Interviewer: The target is a BIG2 domain-containing protein from Prevotella, possibly just one domain of it.

Target sequence: MRKMILSLALLLPMLAMGADDAEILNALRLHKASGEEVTILLKERPFVTFVSNDLVVTTQSNEVSYPSADIMKFTYEAVEYSGVNGLAQTGSLISFLGDELQVAHLTPATEVAVYTLDGKCVATATTDAKGAASISLSGQPAAVYVVKTSSVTFKIRKQ

Starting minibinder sequence: NEEEESKKFLEALIFLFKEFEKLIEKFLKAVEDADEEEKKEAKKNFQKKMFKIFNQLQELLFETKKPGERQQLQFVEEEMFQEFKELEKFLQ

The predicted pose of the binder on its target:
């Protein structure tokens, strides 16, 4: 509250900048109290909501909940994103590369399980020493799946 | 024209920022001298109304084409979230 009037005064100069050389901010970055960062590209259309004590980020393809106490701040960033393999470059937790479901930044050596919405487990994998795993869903139809991990649960749409 | 469109954008942004300030004032008054159940209810109302403002800002952001105007919305969202985190600390 102590800085809100100053924040409004800062908006006016930035409006004048909008016609010229404004940097394109293309990502939302969550800064965890642990020091970890999660980067979500704005083309995924992230919406941030609050449910009970959780900060919930909903995109076109998934929904991820973080305990509110774990998130220190979020910022908008300009990030370089080249190629189709964005997880290692952006810090995103989950994405598809073709029919491969890729997860990252999870607890190492833990199980990741993929379920249909009616509760059938269709694939599993174990995260590596870097907290990453790749899970093939090539035999699975286009649908929404539930991805359960040791710490978070996602809904993700396979195309 | 372009000048009038920029004025409408600025008015919308200022309106949403003022709504957030009013929300903070109402919240602080609601928790003043409140017992623990009243504080819990006030926090719940604050979070619910804050979601509405965030949603309106994010909708405006995705429809706004000028890079500078997008940066202003993004800055406002950063500041509103930071203010929310400071209020959460106050309620511990």
């Amino acid at each position: 509250m102590r800085k809100m009037i100053l924040s409004l005064a800062l908006l006016l100069p930035m409006l004048a900048m909008g016609a010229d050389d404004a940097e394109i901010l293309n990502a939302l970055r969550l800064h965890k109290a642990s020091g970890e960062e999660v980067t979500i590209l704005l083309k995924e259309r992230p919406f941030v909501t609050f449910v009970s004590n959780d900060l919930v980020v909903t995109t076109q393809s998934n929904e991820v909940s973080y305990p509110s106490a774990d998130i220190m701040k979020f910022t908008y960033e300009a990030v370089e994103y080249s190629g189709v393999n964005g997880l290692a470059q952006t810090g995103s937790l989950i994405s598809f590369l073709g029919d491969e479901l890729q997860v990252a930044h999870l607890t190492p050596a833990t199980e990741v399980a993929v379920y249909t919405l009616d509760g059938k487990c269709v694939a599993t994998a174990t995260t590596d020493a870097k907290g990453a795993a790749s899970i093939s869903l090539s035999g699975q139809p286009a649908a929404v799946y539930v991805v359960k991990t040791s710490s978070v649960t996602f809904k993700i749409r396979k195309q | 024209n372009e000048e009038e469109e920029s004025k409408k954008f600025l008015e919308a942004l200022i309106f949403l920022f003022k709504e957030f300030e009013k929300l903070i004032e109402k919240f602080l008054k609601a928790v003043e001298d409140a017992d623990e159940e009243e504080k819990k209810e006030a926090k719940k109302n604050f979070q619910k109304k804050m979601f509405k403002i965030f949603n309106q800002l994010q909708e405006l952001l995705f429809e706004t084409k000028k890079p500078g105007e997008r940066q202003q919305l993004q800055f406002v969202e950063e500041e509103m979230f930071q203010e929310f985190k400071e209020l959460e600390k106050f309620l511990q």

Designer: All structures and outcomes here are computed by a structural model, so they are plausible predictions that remain unverified.

Interviewer: The first trial changes the binder's Gln58 to Gly, in helix 2. What happens?

Designer: The starting design has no reliable placement on the target, so Gln58 has no known partners. The mutant is inferior by the score and also unplaced. Glycine's flexibility may weaken the helix.

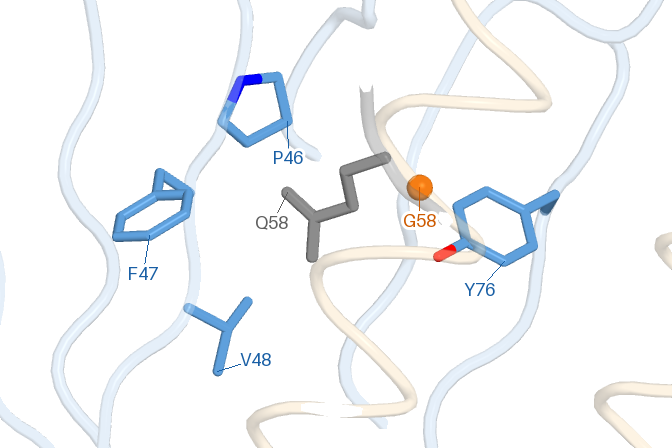
Gln58 to Gly, with the old side chain gray, the new residue orange, and target Pro46, Phe47, Val48 and Tyr76 blue. In every panel, a dashed line is a polar contact in that particular model; the text counts only contacts that most of the models share.

Interviewer: And Glu78 to Tyr, in helix 3?

Designer: Again there are no starting contacts to go on. Trading the acid for an aromatic ring proves inferior by the score, and no dependable pose emerges to explain why.

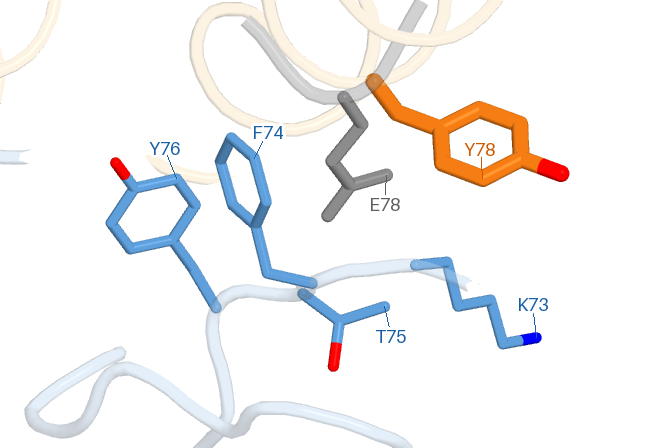
Glu78 to Tyr, with target Lys73, Phe74, Thr75 and Tyr76.

Interviewer: What about Lys85 to Trp, further along that helix?

Designer: The lysine has no established partner. By the score, tryptophan is inferior. The binding mode stays uncertain, so I can't say whether bulk or lost charge is responsible.

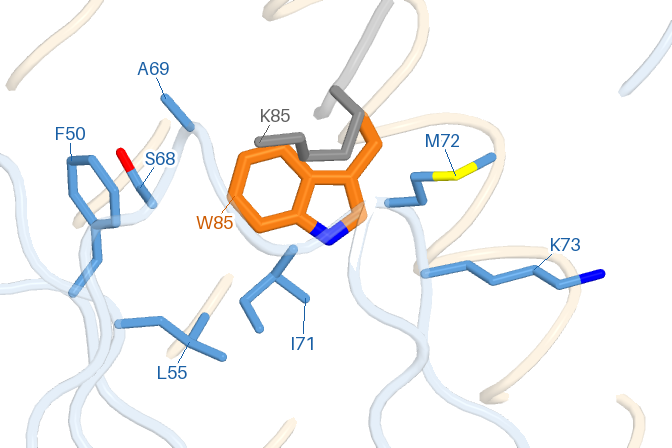
Lys85 to Trp, with target residues including Ser68, Ile71 and Met72.

Interviewer: Next is Phe51 to Tyr, in helix 2.

Designer: This adds a hydroxyl to a ring whose contacts are unknown. The result is inferior by the score, with no settled interface to suggest a cause.

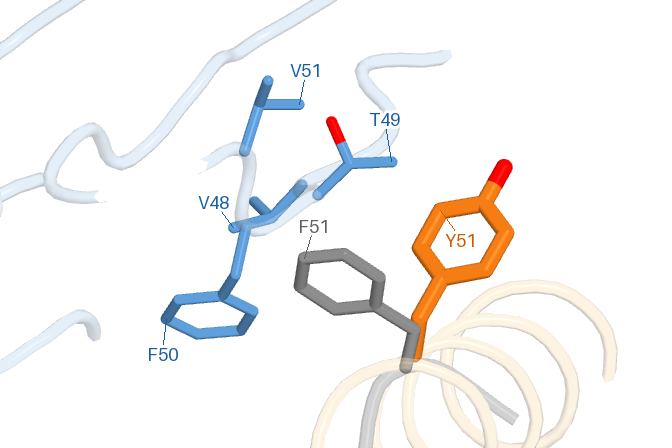
Phe51 to Tyr, with target Val48, Thr49, Phe50 and Val51.

Interviewer: How does Glu79 to Lys fare, in helix 3?

Designer: Glu79 has no assignable contacts either. Reversing its charge is inferior by the score and leaves the placement unresolved. The starting sequence is still the working design.

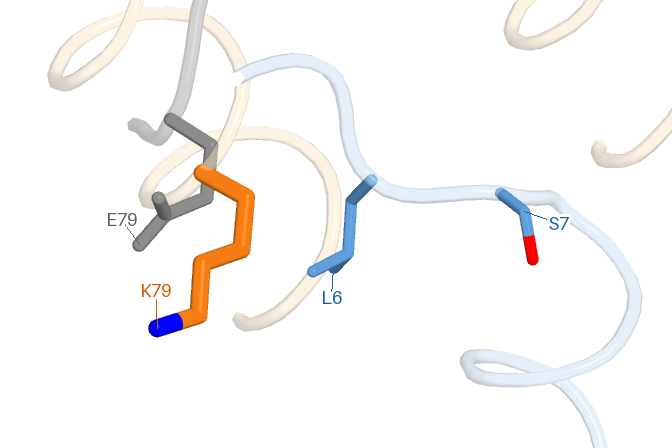
Glu79 to Lys, with target Leu6 and Ser7.

Interviewer: What about Gln47 to Asn, in helix 2?

Designer: That shortens an amide side chain, so far without known partners, by one carbon. It is superior by the score and becomes the working design. The binder now has a credible pose, with Asn47 against the target's Phe50. The shorter side chain may let the helix settle beside that strand, though this contact hardly explains the whole change.

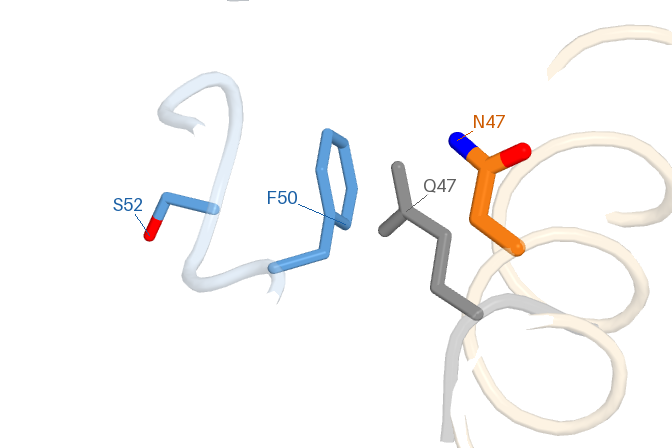
Gln47 to Asn, with target Phe50 and Ser52.

Interviewer: Now a combined trial: Phe54 to Ala, Glu78 to Val and Gln82 to Asn.

Designer: In helix 2, Phe54 rests on the target's Val48 and Phe74. Glu78 lies against Thr75 and Tyr76, hydrogen bonding to the latter's backbone, while Gln82 grazes Met72 and Lys73. The combination is far inferior by the score, and the pose dissolves. Removing both a packing ring and a backbone bond probably hurts, but their effects can't be separated.

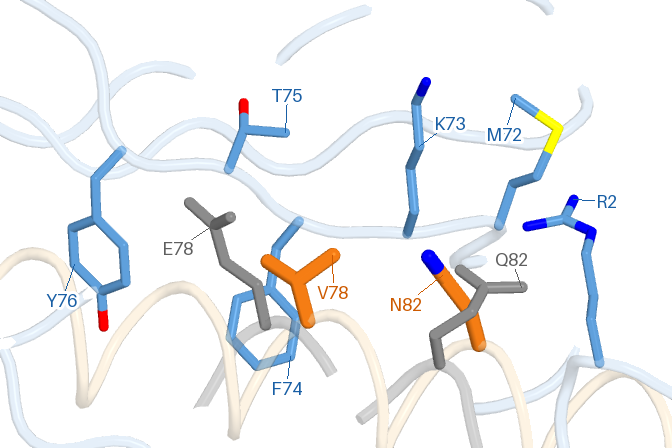
Glu78 to Val and Gln82 to Asn, with target residues including Met72, Lys73, Thr75 and Tyr76.

Interviewer: And Ile14 to Val, Phe17 to Tyr and Glu79 to Val together?

Designer: These all face the target's hydrophobic N-terminal stretch. From helix 1, Ile14 touches Leu8, and Phe17 touches Leu6, Leu8 and Leu11. Glu79 also meets Leu6. By the score this variant is far inferior, with no trustworthy placement. Less hydrophobic bulk and an added hydroxyl may suit those leucines poorly, although no mutation is isolated.

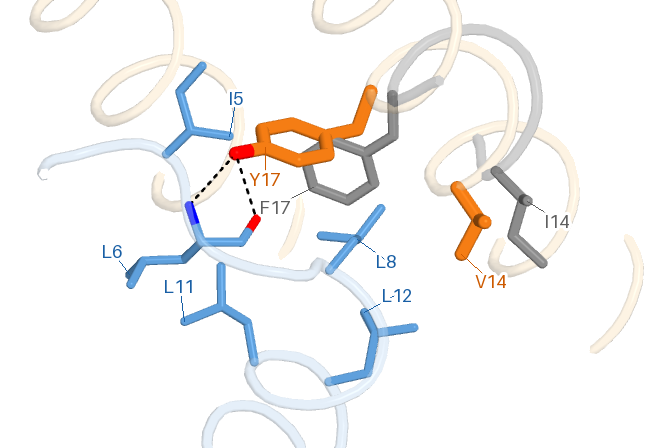
Phe17 to Tyr and Ile14 to Val, with target residues including Leu6, Leu8 and Leu11.

Interviewer: What does Phe75 to Ile do alone?

Designer: Phe75, in helix 3, leans on the target's Leu11. Isoleucine is far inferior by the score, and the model can no longer place the binder reliably. Both residues are hydrophobic, so the ring's reach may matter, or a beta-branched side chain may sit badly in this helix.

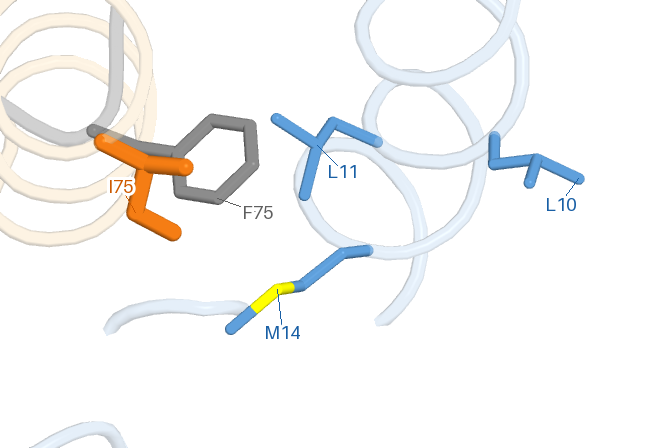
Phe75 to Ile, with target Leu10, Leu11 and Met14.

Interviewer: Then Glu79 to Met, Phe81 to Met and Glu86 to Ile, all in helix 3?

Designer: Glu79 touches the target's Leu6, Phe81 nestles among Leu55, Ile71, Lys73 and Phe74, and Glu86 has no lasting partner. This set comes out far inferior by the score and loses the defined pose. Flexible methionine may fill the Phe81 site poorly, but two charges disappear as well, so the cause is open.

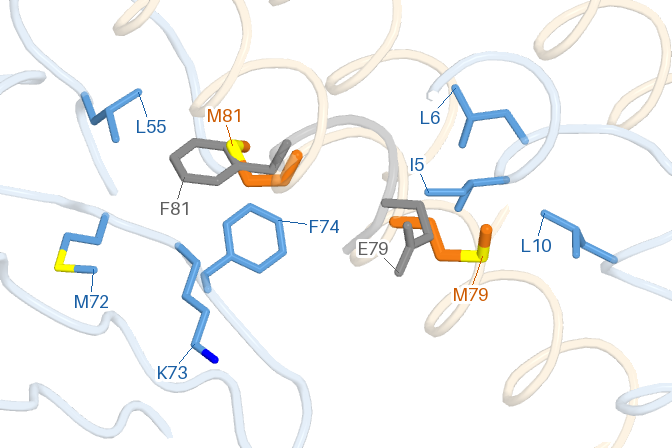
Phe81 to Met and Glu79 to Met, overlaid on the earlier design's pose, with target residues including Leu6, Leu55 and Phe74.

Interviewer: What about Val76 to Ala, in the same helix?

Designer: Val76 only brushes the target's Leu11. Alanine is far inferior by the score, leaving the binding mode uncertain. Such a faint contact doesn't account for that; this design's pose may simply be fragile.

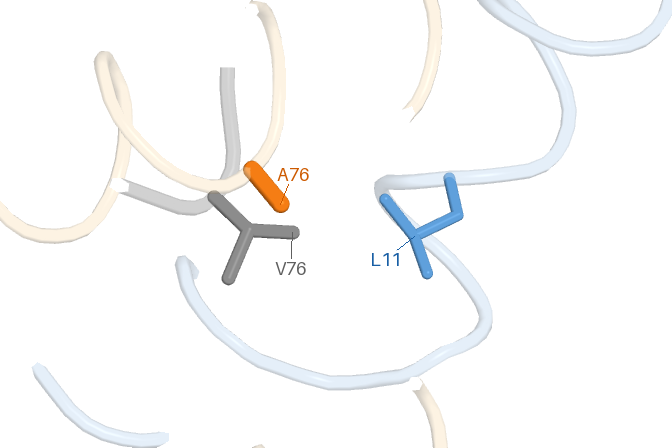
Val76 to Ala, overlaid on the earlier design's pose, with target Leu11.

Interviewer: And Lys85 to Arg?

Designer: Lys85 hydrogen bonds to the backbone of the target's Ser68 and Ile71 and lies along Met72. Arginine turns out far inferior by the score, without a reliable pose. The charge is preserved, so its broader tip may be a poor fit here.

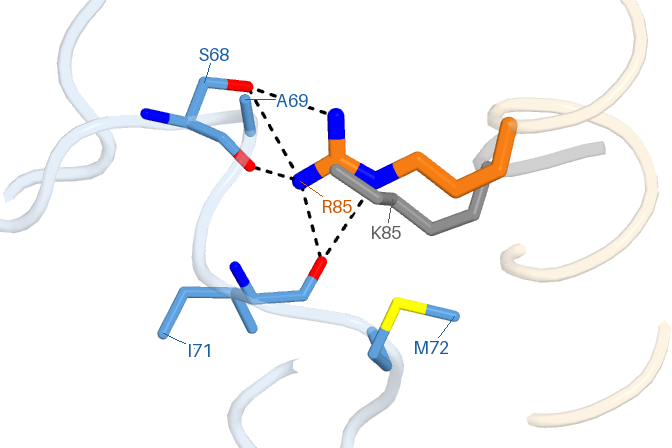
Lys85 to Arg, with target Ser68, Ala69, Ile71 and Met72.

Interviewer: Next come Phe51 to Asn, Gln82 to Leu and Phe84 to Tyr.

Designer: Phe51 contacts the target's Phe50 and Leu55, Gln82 skims Met72 and Lys73, and Phe84, in helix 3, also meets Phe50. The trio is superior by the score, and all three mutations enter the working design.

Asn51 sits against Thr49 and Phe50 and hydrogen bonds to the Phe50 backbone, while Leu82 and Tyr84 keep their predecessors' contacts. Elsewhere, the binder's Asn47 gains a bond to the backbone of target Ser52, its Met50 and Phe54 reach target Phe50, and its Lys85 leaves Met72. A small amide may suit a strand's exposed backbone better than a ring does, but the credit belongs to the group.

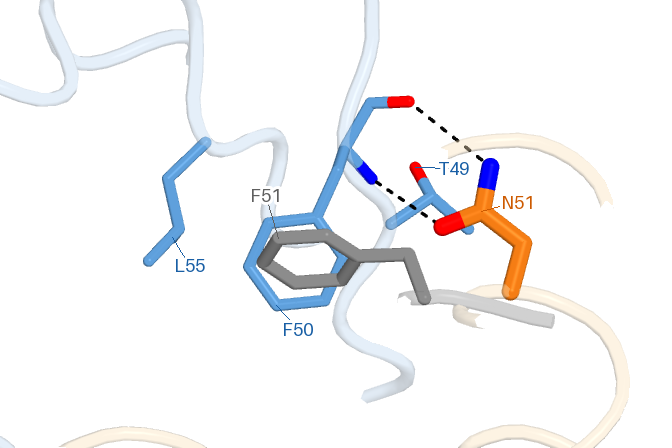
Phe51 to Asn, with target Thr49, Phe50 and Leu55.

Interviewer: How about Arg70 to Met, Glu77 to Met and Lys85 to Leu, along helix 3?

Designer: Arg70 lightly touches the target's Leu25 and Leu42. Glu77 rests on Phe74 and Tyr76, hydrogen bonding to the tyrosine, and Lys85 bonds to Ser68 and Ile71. The variant is about level by the score, so the working design stands.

Met70 settles on Leu25, Met77 keeps only packing with Tyr76, and Leu85 just skims Ser68, Ile71 and Met72. The binder's Lys43 and Gln58 gain backbone bonds, while Gln58 and Gln71 lose other hydrogen bonds. Gains and losses may cancel, and the Lys85 bonds appear dispensable in this combination.

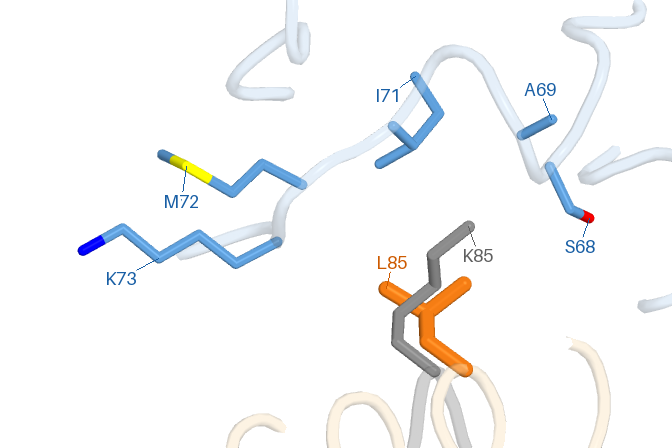
Lys85 to Leu, with target residues including Ser68, Ile71 and Met72.

Interviewer: What happens with Gln74 to Ala?

Designer: Gln74, in helix 3, touches the target's Leu25 and Tyr76 and hydrogen bonds to the Leu25 backbone. Alanine is superior by the score and is carried forward.

Ala74 retains only the Tyr76 contact, and the binder's Leu28 and Gln71 lose contacts with target Met1 and Glu23. However, helix 2 gains: Gln58 bonds to the target's Val48 backbone, Glu59 forms a salt bridge with Arg45, and Phe62 meets Pro46. The smaller side chain probably lets the binder seat better, outweighing the lost bonds.

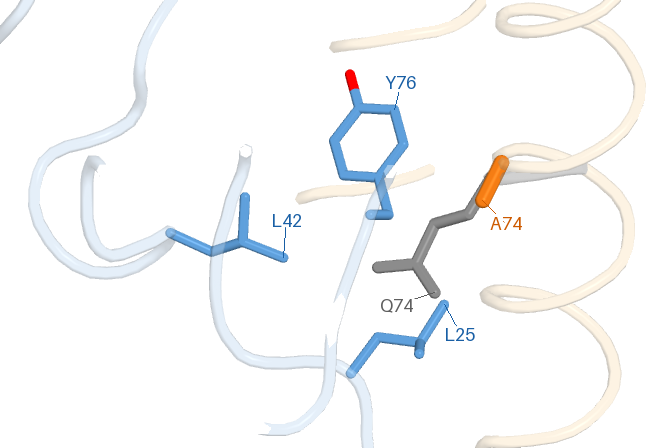
Gln74 to Ala, with target Leu25, Leu42 and Tyr76.

Interviewer: And Val76 to Ala again, on this working design?

Designer: Val76 still has only marginal contact with the target's Leu11. This time the score is essentially unchanged, and valine stays. Ala76 has no persistent partner, and the binder's Phe17, Ile24 and Arg70 lose packing on target Leu8, Met4 and Leu25, respectively. The interface may now be sturdy enough to absorb a change that previously upset it.

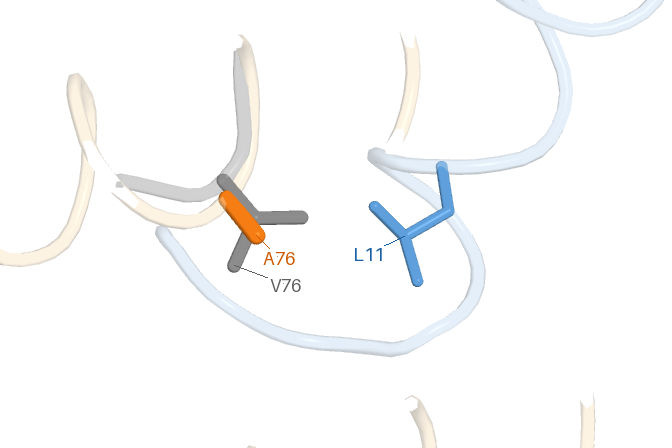
Val76 to Ala, with target Leu11.

Interviewer: What about Phe62 to Tyr, in helix 2?

Designer: Phe62 covers the target's Arg45, Pro46 and Phe47. By the score, tyrosine is roughly equal, and it isn't adopted. It keeps those contacts, reaches Leu42 and bonds to the Pro46 backbone. The binder's Gln58 loses its own bond to Pro46, Glu63 loses a salt bridge with Arg45, and Leu28 gains an N-terminal contact as Ile24 loses one. It looks like an even exchange.

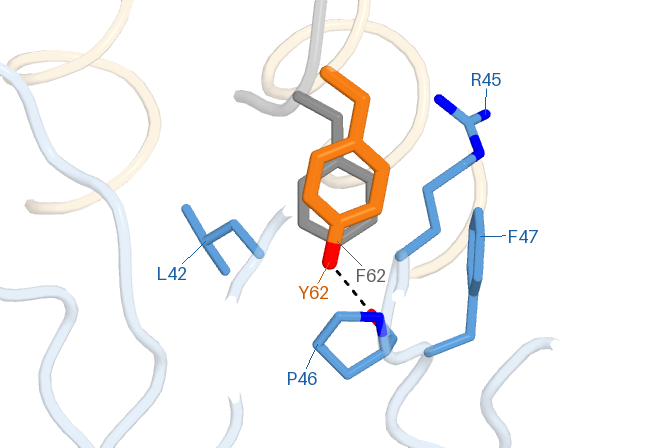
Phe62 to Tyr, with target Leu42, Arg45, Pro46 and Phe47.

Interviewer: And Gly68 to Thr, near the start of helix 3?

Designer: Gly68 only grazes the target's Ala22. Threonine scores about the same, so glycine remains. Thr68 reaches Met17 and Ala19, while the binder's Ile24 slips off target Met4. The extra contact seems to bring no net benefit.

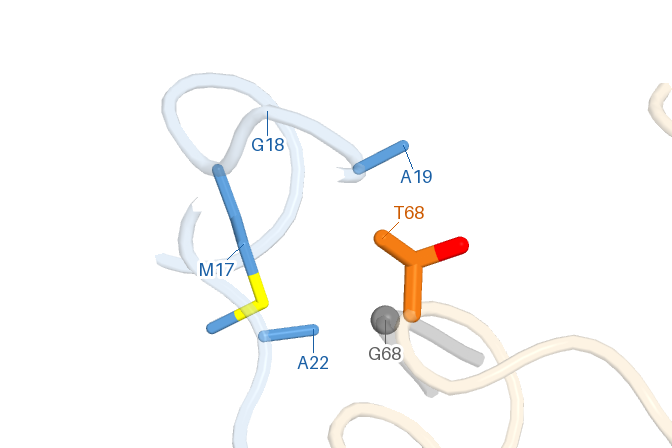
Gly68 to Thr, with target Met17, Gly18, Ala19 and Ala22.

Interviewer: Which design is best overall?

Designer: The one carrying Gln47 to Asn, Phe51 to Asn, Gln74 to Ala, Gln82 to Leu and Phe84 to Tyr. It is far superior to the start by the score, and its interface is predicted with confidence.

Its sequence is: NEEEESKKFLEALIFLFKEFEKLIEKFLKAVEDADEEEKKEAKKNFNKKMNKIFNQLQELLFETKKPGERQQLAFVEEEMFLEYKELEKFLQ

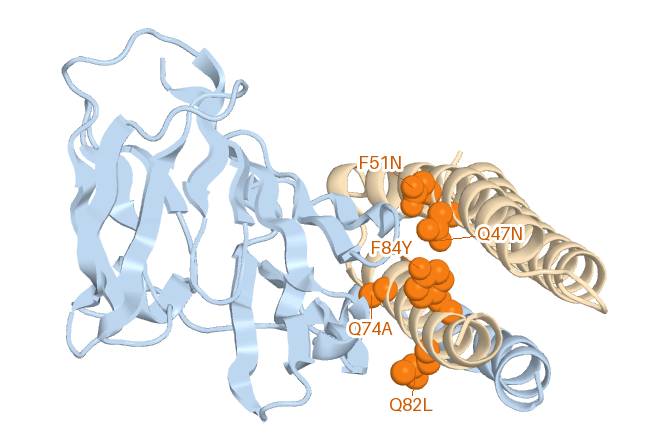
The final complex, with the target pale blue, the binder pale orange and the side chains that differ from the start as orange spheres.

Interviewer: What does this target want from a binder?

Designer: The predictions favor hydrophobic cover for its strands, edged with polar groups that reach the backbone. The binder's Met50, Phe54, Phe81 and Tyr84 gather around target Phe50, with both phenylalanines also touching Phe74. Amides at binder positions 47, 51 and 58 bond to the target backbone between Pro46 and Ser52, and Glu77 and Glu78 bond to its Tyr76. Many of these roles rest on contacts or grouped mutations, whereas asparagine at 47 and alanine at 74 each help alone.

Around the target's Arg45, the model favors acids at binder positions 59 and 63, with either phenylalanine or tyrosine at 62. The target's N-terminal helix takes hydrophobic partners, including Phe17, Phe20 and Phe75.

The predictions argue against isoleucine at 75, arginine or tryptophan at 85, glycine at 58, tyrosine at 51 or 78, and lysine at 79, although all of these come from earlier designs. They also caution against judging by added contacts alone, since a new one can cost another elsewhere and a smaller side chain can improve the whole fit.